Minibinder variants against an Acidobacteriota MYM-type domain-containing protein

The target was a MYM-type domain-containing protein from Acidobacteriota, possibly a single domain of it.

Target sequence: MDAGPSNLANPFYRCAGPNCGVQKGSTDRWWLMWTSFGEYNRPLLYLCAWDEEIAQKEGTLHLCGERCAQRLQSQFMGNVRESQFKRTGA

Starting minibinder sequence: LKSEKELREELRKAAKNPKHFSELMEELEKTKAILIIDPDGNMEYSAQDKGYYYIFYYKAKKDEKTLLAKIKKQ

Predicted starting complex, target first:
Amino acid sequence: MDAGPSNLANPFYRCAGPNCGVQKGSTDRWWLMWTSFGEYNRPLLYLCAWDEEIAQKEGTLHLCGERCAQRLQSQFMGNVRESQFKRTGA
Amino acid sequence: LKSEKELREELRKAAKNPKHFSELMEELEKTKAILIIDPDGNMEYSAQDKGYYYIFYYKAKKDEKTLLAKIKKQ
């Protein structure tokens, strides 16, 4: 059974932005991003401002700023389209 | 307060121009909303005006916005 959230392990957040990896300080203004699937397994990208409860959920990416968020959003759109084309073309 | 026109313009810019993405993220922080982006760049976004939350779906390829919900604030 869950031993409860490990309160000392969760302050260790690093930015998931491409080539970033900076560590979050306690007062840093960060954002959260994750993917999920809609109907027919259509991938959707979610973005919001920092919320500690959401930050601790499995699969949530932690982002230090707008530029890293934009890079991941652009990769999401590009990767889905590339996979879609290669899949139908191959 | 953001009008419907201003919000639509921000979403359109964010879908097409990375510089305007930061403006959208500032609005997400203020409204505590969640932005949902599909693979085509369409976005769902909430906004506040006169005691209501409005949720819009924006189709970037058609430059079209559809009101999805009007929710009374507490």

All structures and outcomes here were computed rather than measured, so real binding may differ.

1. F21→N + P39→Y was predicted to destabilize the complex relative to the start. F21, on the binder's second helix, had rested against target L47, A69 and Q70, and loop residue P39 against target P43, F76 and V80. The mutant could not be placed reliably. Asparagine gives up nonpolar surface and tyrosine replaces a compact, rigid residue, so either could have been responsible.

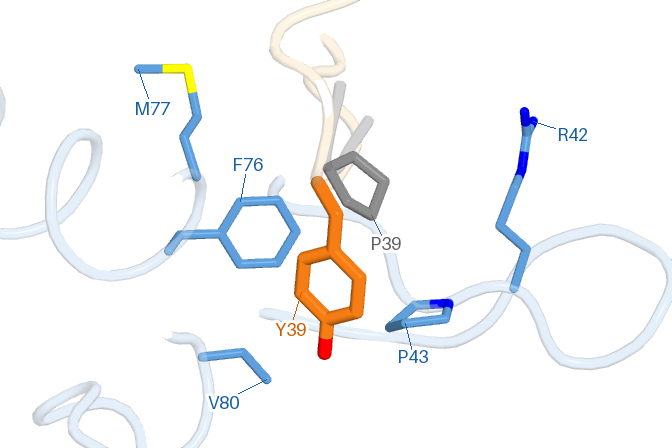
P39→Y near target P43, F76 and V80, with the old side chain gray, the new one orange and target residues blue. Only one of the repeated predictions is pictured each time, with dashes for its possible hydrogen bonds; only those that persist from model to model count as bonds in the text.

2. E10→M + L28→I was predicted to boost binding greatly and became the working design. On the second helix, L28 had contacted target L47, while I28 reached C48 as well. Position 10, on the first helix, had no consistent target contact before or after. Isoleucine's branching may fit well against this target strand, but the gain cannot be assigned to either mutation alone.

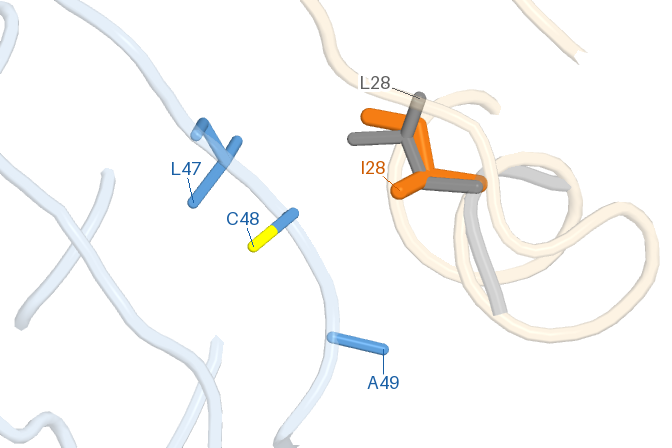
L28→I beside target L47, C48 and A49.

3. With L35→Y + I37→E, predicted affinity fell sharply. These residues of the binder's first strand had formed backbone hydrogen bonds with target L47 and L45, respectively, while L35 also lay against target L47 and I37 against Q73. No dependable binding arrangement emerged afterward. A bulky ring or a partly buried charge may have disrupted the strand pairing.

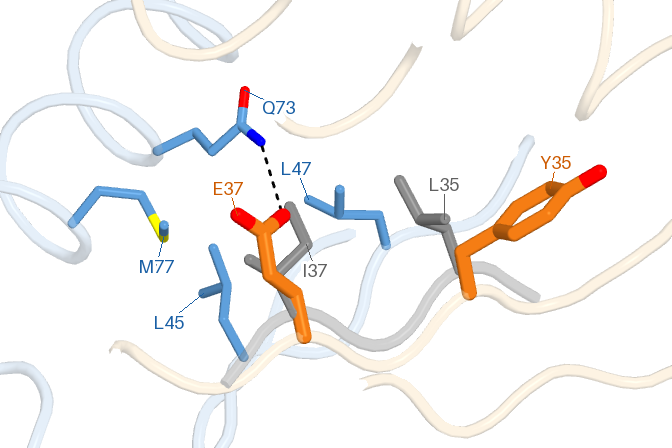
L35→Y + I37→E with target L45, L47, Q73 and M77.

4. K5→E + A14→F + I28→M was expected to hurt. On the first helix, position 5 stayed out of the interface, while F14 gained a contact with target Q73. M28 kept target L47 but lost C48, and binder S22 and M25 lost contact with target E66 and A69, respectively. The added aromatic contact did not translate into an overall gain.

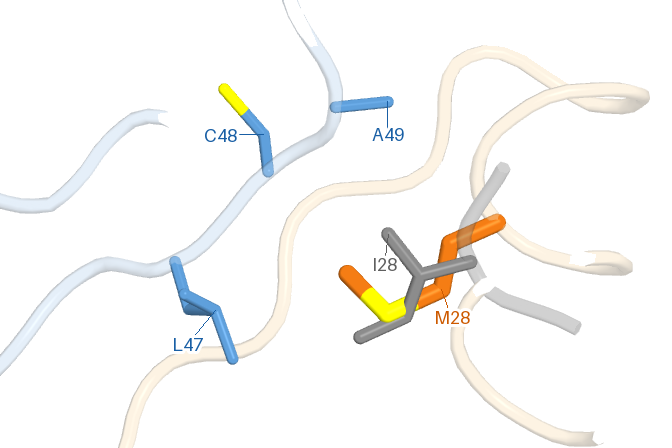
I28→M beside target L47, C48 and A49.

5. K19→N + I36→W + G41→I was predicted to diminish binding severely. I36, on the first strand, had nestled against target L44 and Y46, whereas K19 only grazed target Q70 and G41 only grazed M77. The mutant's position was too uncertain to interpret. Crowding from the larger side chains at 36 and 41 is a plausible cause.

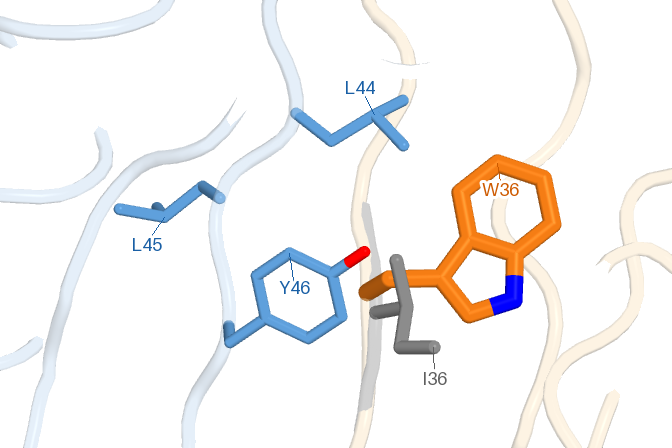
I36→W with target L44, L45 and Y46.

6. Predicted affinity decreased greatly with D38→G + D40→G. D40, in the loop after the first strand, lost its salt bridge to target R42, and position 38 lost its light contact with the same arginine. Glycines remove the negative charge here and also loosen the backbone, and both effects may have mattered.

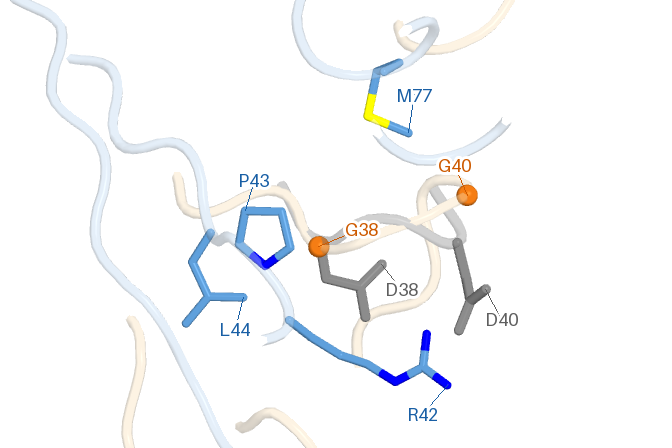
D38→G + D40→G near target R42, P43, L44 and M77.

7. F21→P + S22→E + I28→L was predicted to destabilize the complex strongly. P21 gave up the ring's contacts with target L47 and Q70, E22 lost serine's contact with target E66, and L28 met target W31 instead of L47 and C48. Proline can distort a helix and glutamate may be repelled by E66, though neither effect was isolated.

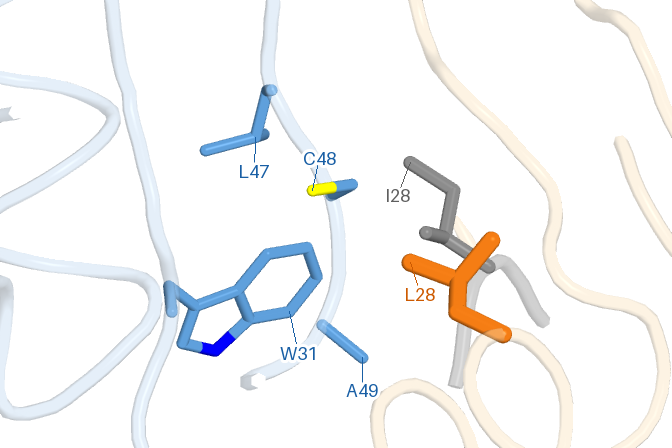
I28→L with target W31, L47, C48 and A49.

8. G41→I alone was expected to hurt badly. This glycine, in the binder's second strand, had only brushed target M77, and isoleucine found no lasting partner. Nearby, binder P39 lost its contact with target R42. Glycine may permit a backbone shape or close approach that isoleucine cannot, which could also account for the loss in design 5.

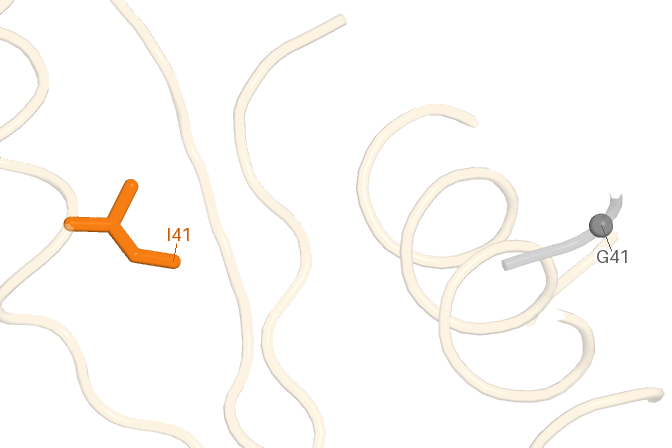
G41→I, with the old binder superimposed on the new pose.

9. With I36→Y, predicted affinity fell steeply. Isoleucine had sat against target L44 and Y46, and the tyrosine variant had no reliable placement. As with tryptophan in design 5, a large aromatic ring may not fit a spot that suits a compact, strand-favoring side chain.

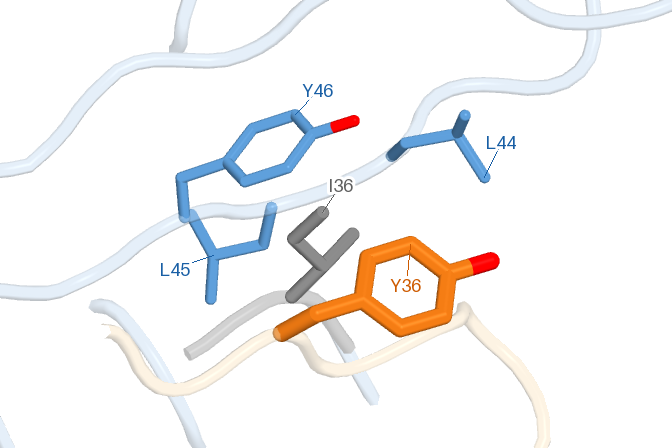
I36→Y beside target L44, L45 and Y46.

10. M25→R was predicted to diminish binding greatly. From the second helix, methionine had lain against target W31, E66 and A69. Arginine kept W31 but turned toward target R29 and W30, hydrogen bonding to their backbone and bringing its positive charge close to that of R29. The new bonds apparently could not repay the repulsion and lost packing.

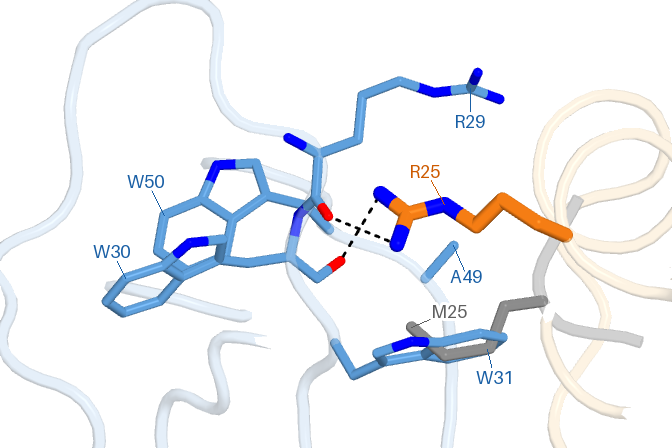
M25→R near target R29, W30 and W31, with the old binder superimposed on the new pose.

11. I28→M left predicted affinity essentially unchanged, and the working design kept isoleucine. Methionine retained target L47 and exchanged C48 for W31, suggesting that the position accepts more than one nonpolar shape. The loss in design 4 therefore probably involved K5→E or A14→F.

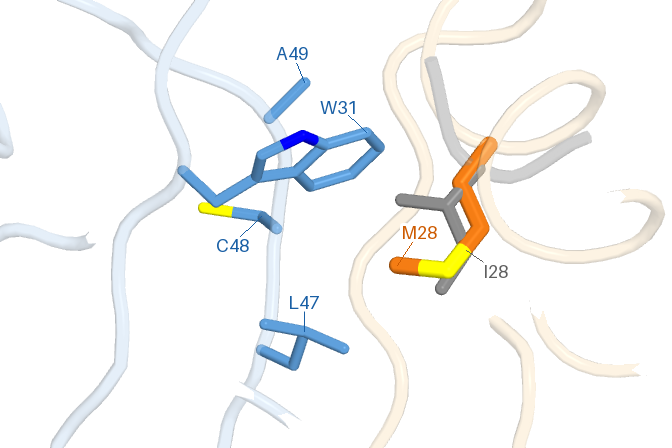
I28→M with target W31, L47, C48 and A49.

12. P18→F + L35→M was predicted to destabilize the complex markedly. At the start of the second helix, F18 spread over target E66, R67 and Q70 but lost proline's backbone hydrogen bond to Q70. M35 preserved the backbone pairing with target L47 but no longer packed against it. Either loss could have outweighed the added aromatic surface.

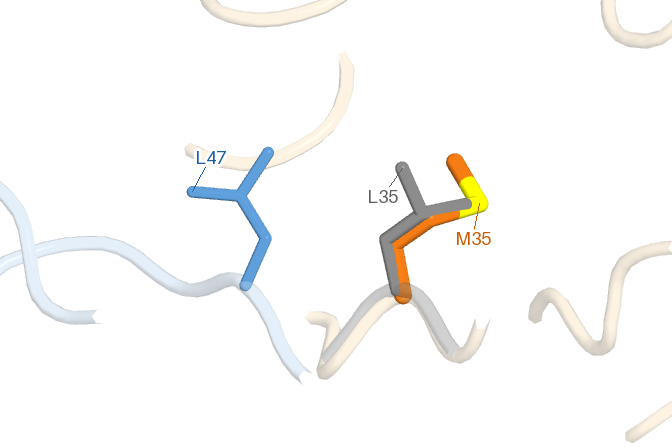
L35→M beside target L47.

13. Predicted affinity decreased sharply with S22→A + M25→Q + D40→S. Beforehand, S22 had contacted target E66, M25 had met target W31, E66 and A69, and D40 had paired with target R42. The mutant gave no trustworthy complex. Making position 25 polar and removing the charge at 40 are the likelier causes, in line with designs 10 and 6.

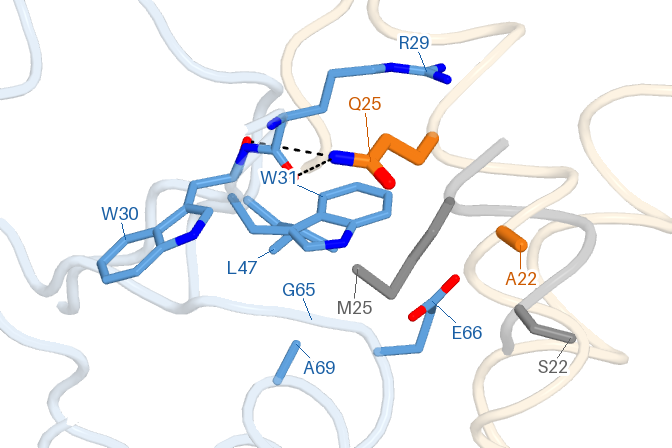
S22→A + M25→Q near target W31, L47, E66 and A69.

14. K65→L was predicted to stabilize the complex and joined the working design. Neither lysine nor leucine at this position, on the binder's fourth strand, made a persistent target contact, so the contacts do not explain the gain. An effect on the binder's own fold is possible.

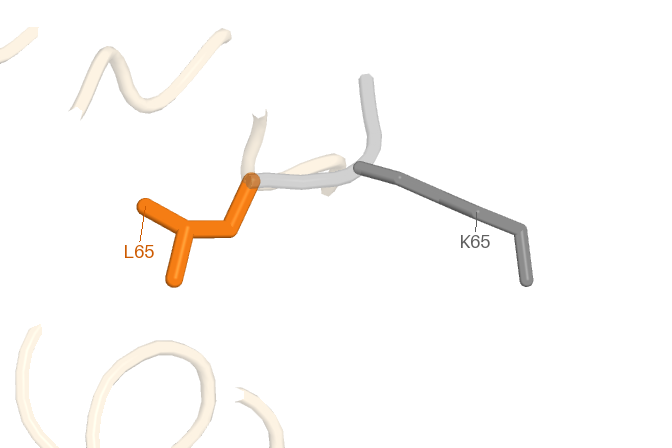
K65→L on the binder.

15. E26→Q + E29→P was expected to make little difference and was not kept. Both sit on the second helix, where Q26 came into faint contact with target E66. P29 stayed against target A49 but lost the salt bridge to target R29. That bridge may be dispensable, or new contacts, including a backbone hydrogen bond from binder M25 to target W31, may have compensated.

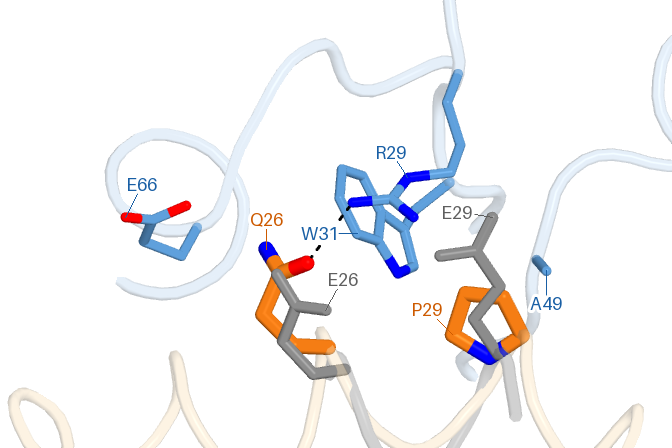
E26→Q + E29→P with target R29, W31, A49 and E66.

16. M25→Y + A33→W was predicted to diminish binding substantially. Y25 met target W31, L47, E66 and A69, just as methionine did in the working design, and loop position 33 still only skimmed target L47 and C48. These contacts leave the loss unexplained, although either larger side chain might have strained the fit.

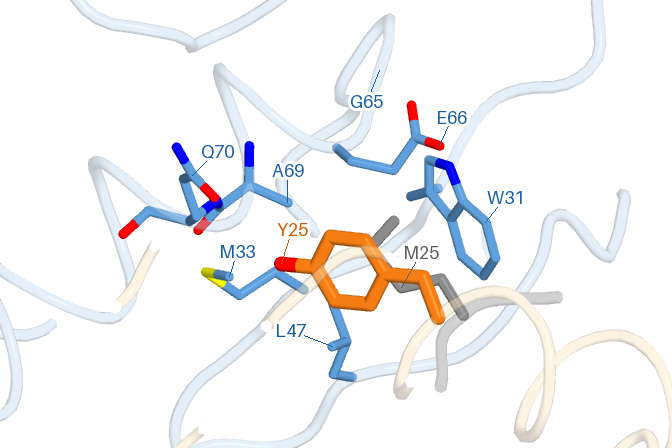
M25→Y among target W31, L47, E66 and A69.

17. With E4→K + F21→M + S22→R, predicted affinity rose, and all three mutations were carried forward. R22 kept serine's contact with target E66 and added a salt bridge. Position 21 held on to target Q70 and traded Q73 for E66, while position 4 remained outside the interface. New backbone hydrogen bonds linked binder A14 and N17 to target Q70, and M25 to target W31. Charge pairing is an appealing explanation, but a flexible methionine may also have let the helix settle better.

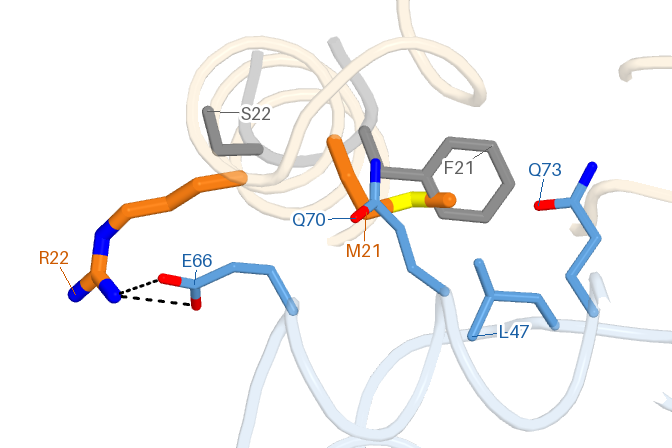
F21→M + S22→R with target L47, E66, Q70 and Q73.

18. Predicted affinity held about level with A15→Q + P18→T, so the working design stood. Position 15, on the first helix, stayed at the fringe of target Q70 and Q73. P18 had leaned on Q70, whereas T18 hydrogen bonded to it and contacted target E66 and R67. A small polar residue seems tolerated here, without an evident advantage.

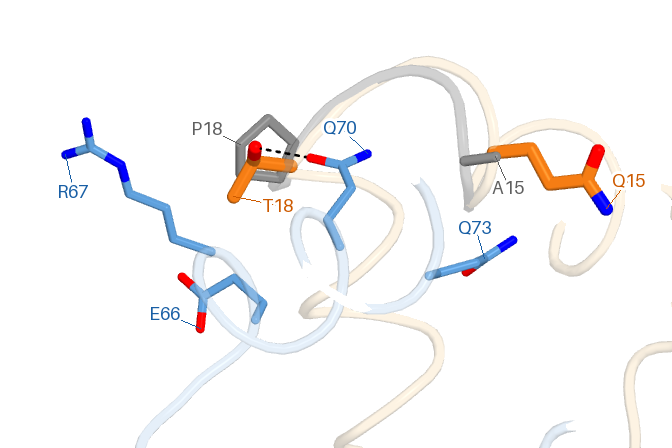
A15→Q + P18→T near target E66, R67, Q70 and Q73.

19. A33→V was expected to hurt. Both side chains made only glancing contact with target L47 and C48. Neighboring binder I34 gained contacts with target W34, Y46 and C48, but target Q70 lost its hydrogen bonds to binder A14 and N17 and its contact with M21. Extra bulk in this loop may have tilted the binder away from the target helix.

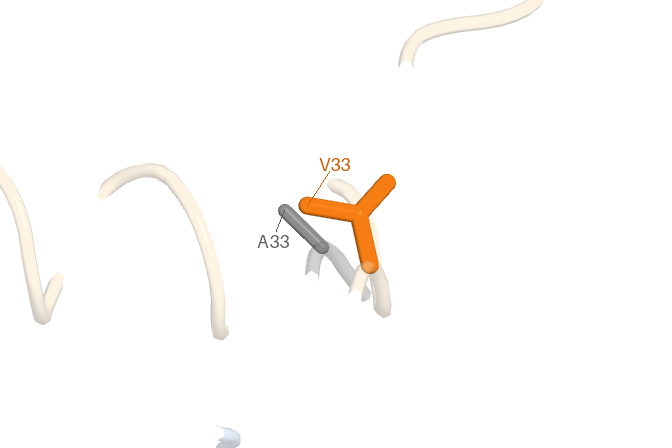
A33→V on the binder.

The best design overall was design 17, whose predicted affinity was far above that of the start and whose interface was modelled with confidence. It carried E4→K + E10→M + F21→M + S22→R + L28→I + K65→L.

Final sequence: LKSKKELREMLRKAAKNPKHMRELMEEIEKTKAILIIDPDGNMEYSAQDKGYYYIFYYKAKKDELTLLAKIKKQ

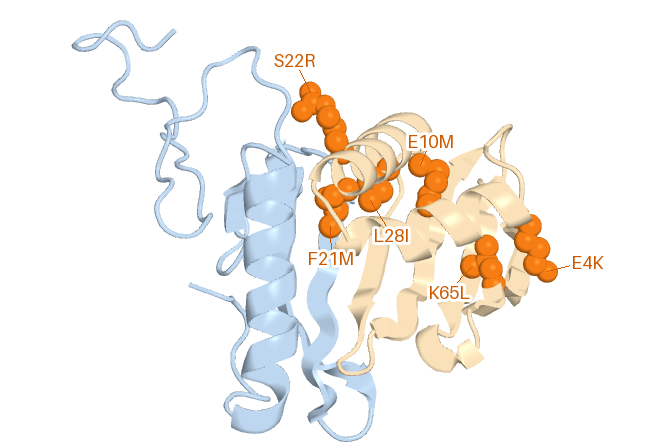
The final complex, with the target pale blue, the binder pale orange and side chains that differ from the start as orange spheres.

Against this target, the predictions favor a binder strand that pairs with the backbone of target L45 and L47 and carries branched aliphatic side chains, as L35, I36 and I37 did. They favor following it with acidic residues at 38 and 40 facing target R42, proline at 39 against target P43 and V80, and glycine at 41. Of these positions, only 36 and 41 were changed on their own.

On the binder's second helix, the predictions favor methionine at 25 against target W31 and A69, and isoleucine or methionine at 28 against target L47. They also favor methionine at 21 together with arginine at 22, which engaged target Q70 and E66. Proline or threonine served at 18, and the salt bridge from binder E29 appeared optional. Away from the interface, leucine was preferred to lysine at 65.

The clearest things to avoid are large aromatics at 36, a positive charge at 25, and added bulk at 33 or 41. Combinations that removed the loop's acidic residues, replaced L35, or put glutamine or tyrosine at 25 were also predicted to diminish binding. Extra contacts alone were a poor guide, since binder I34 repeatedly gained them in designs whose predicted affinity fell.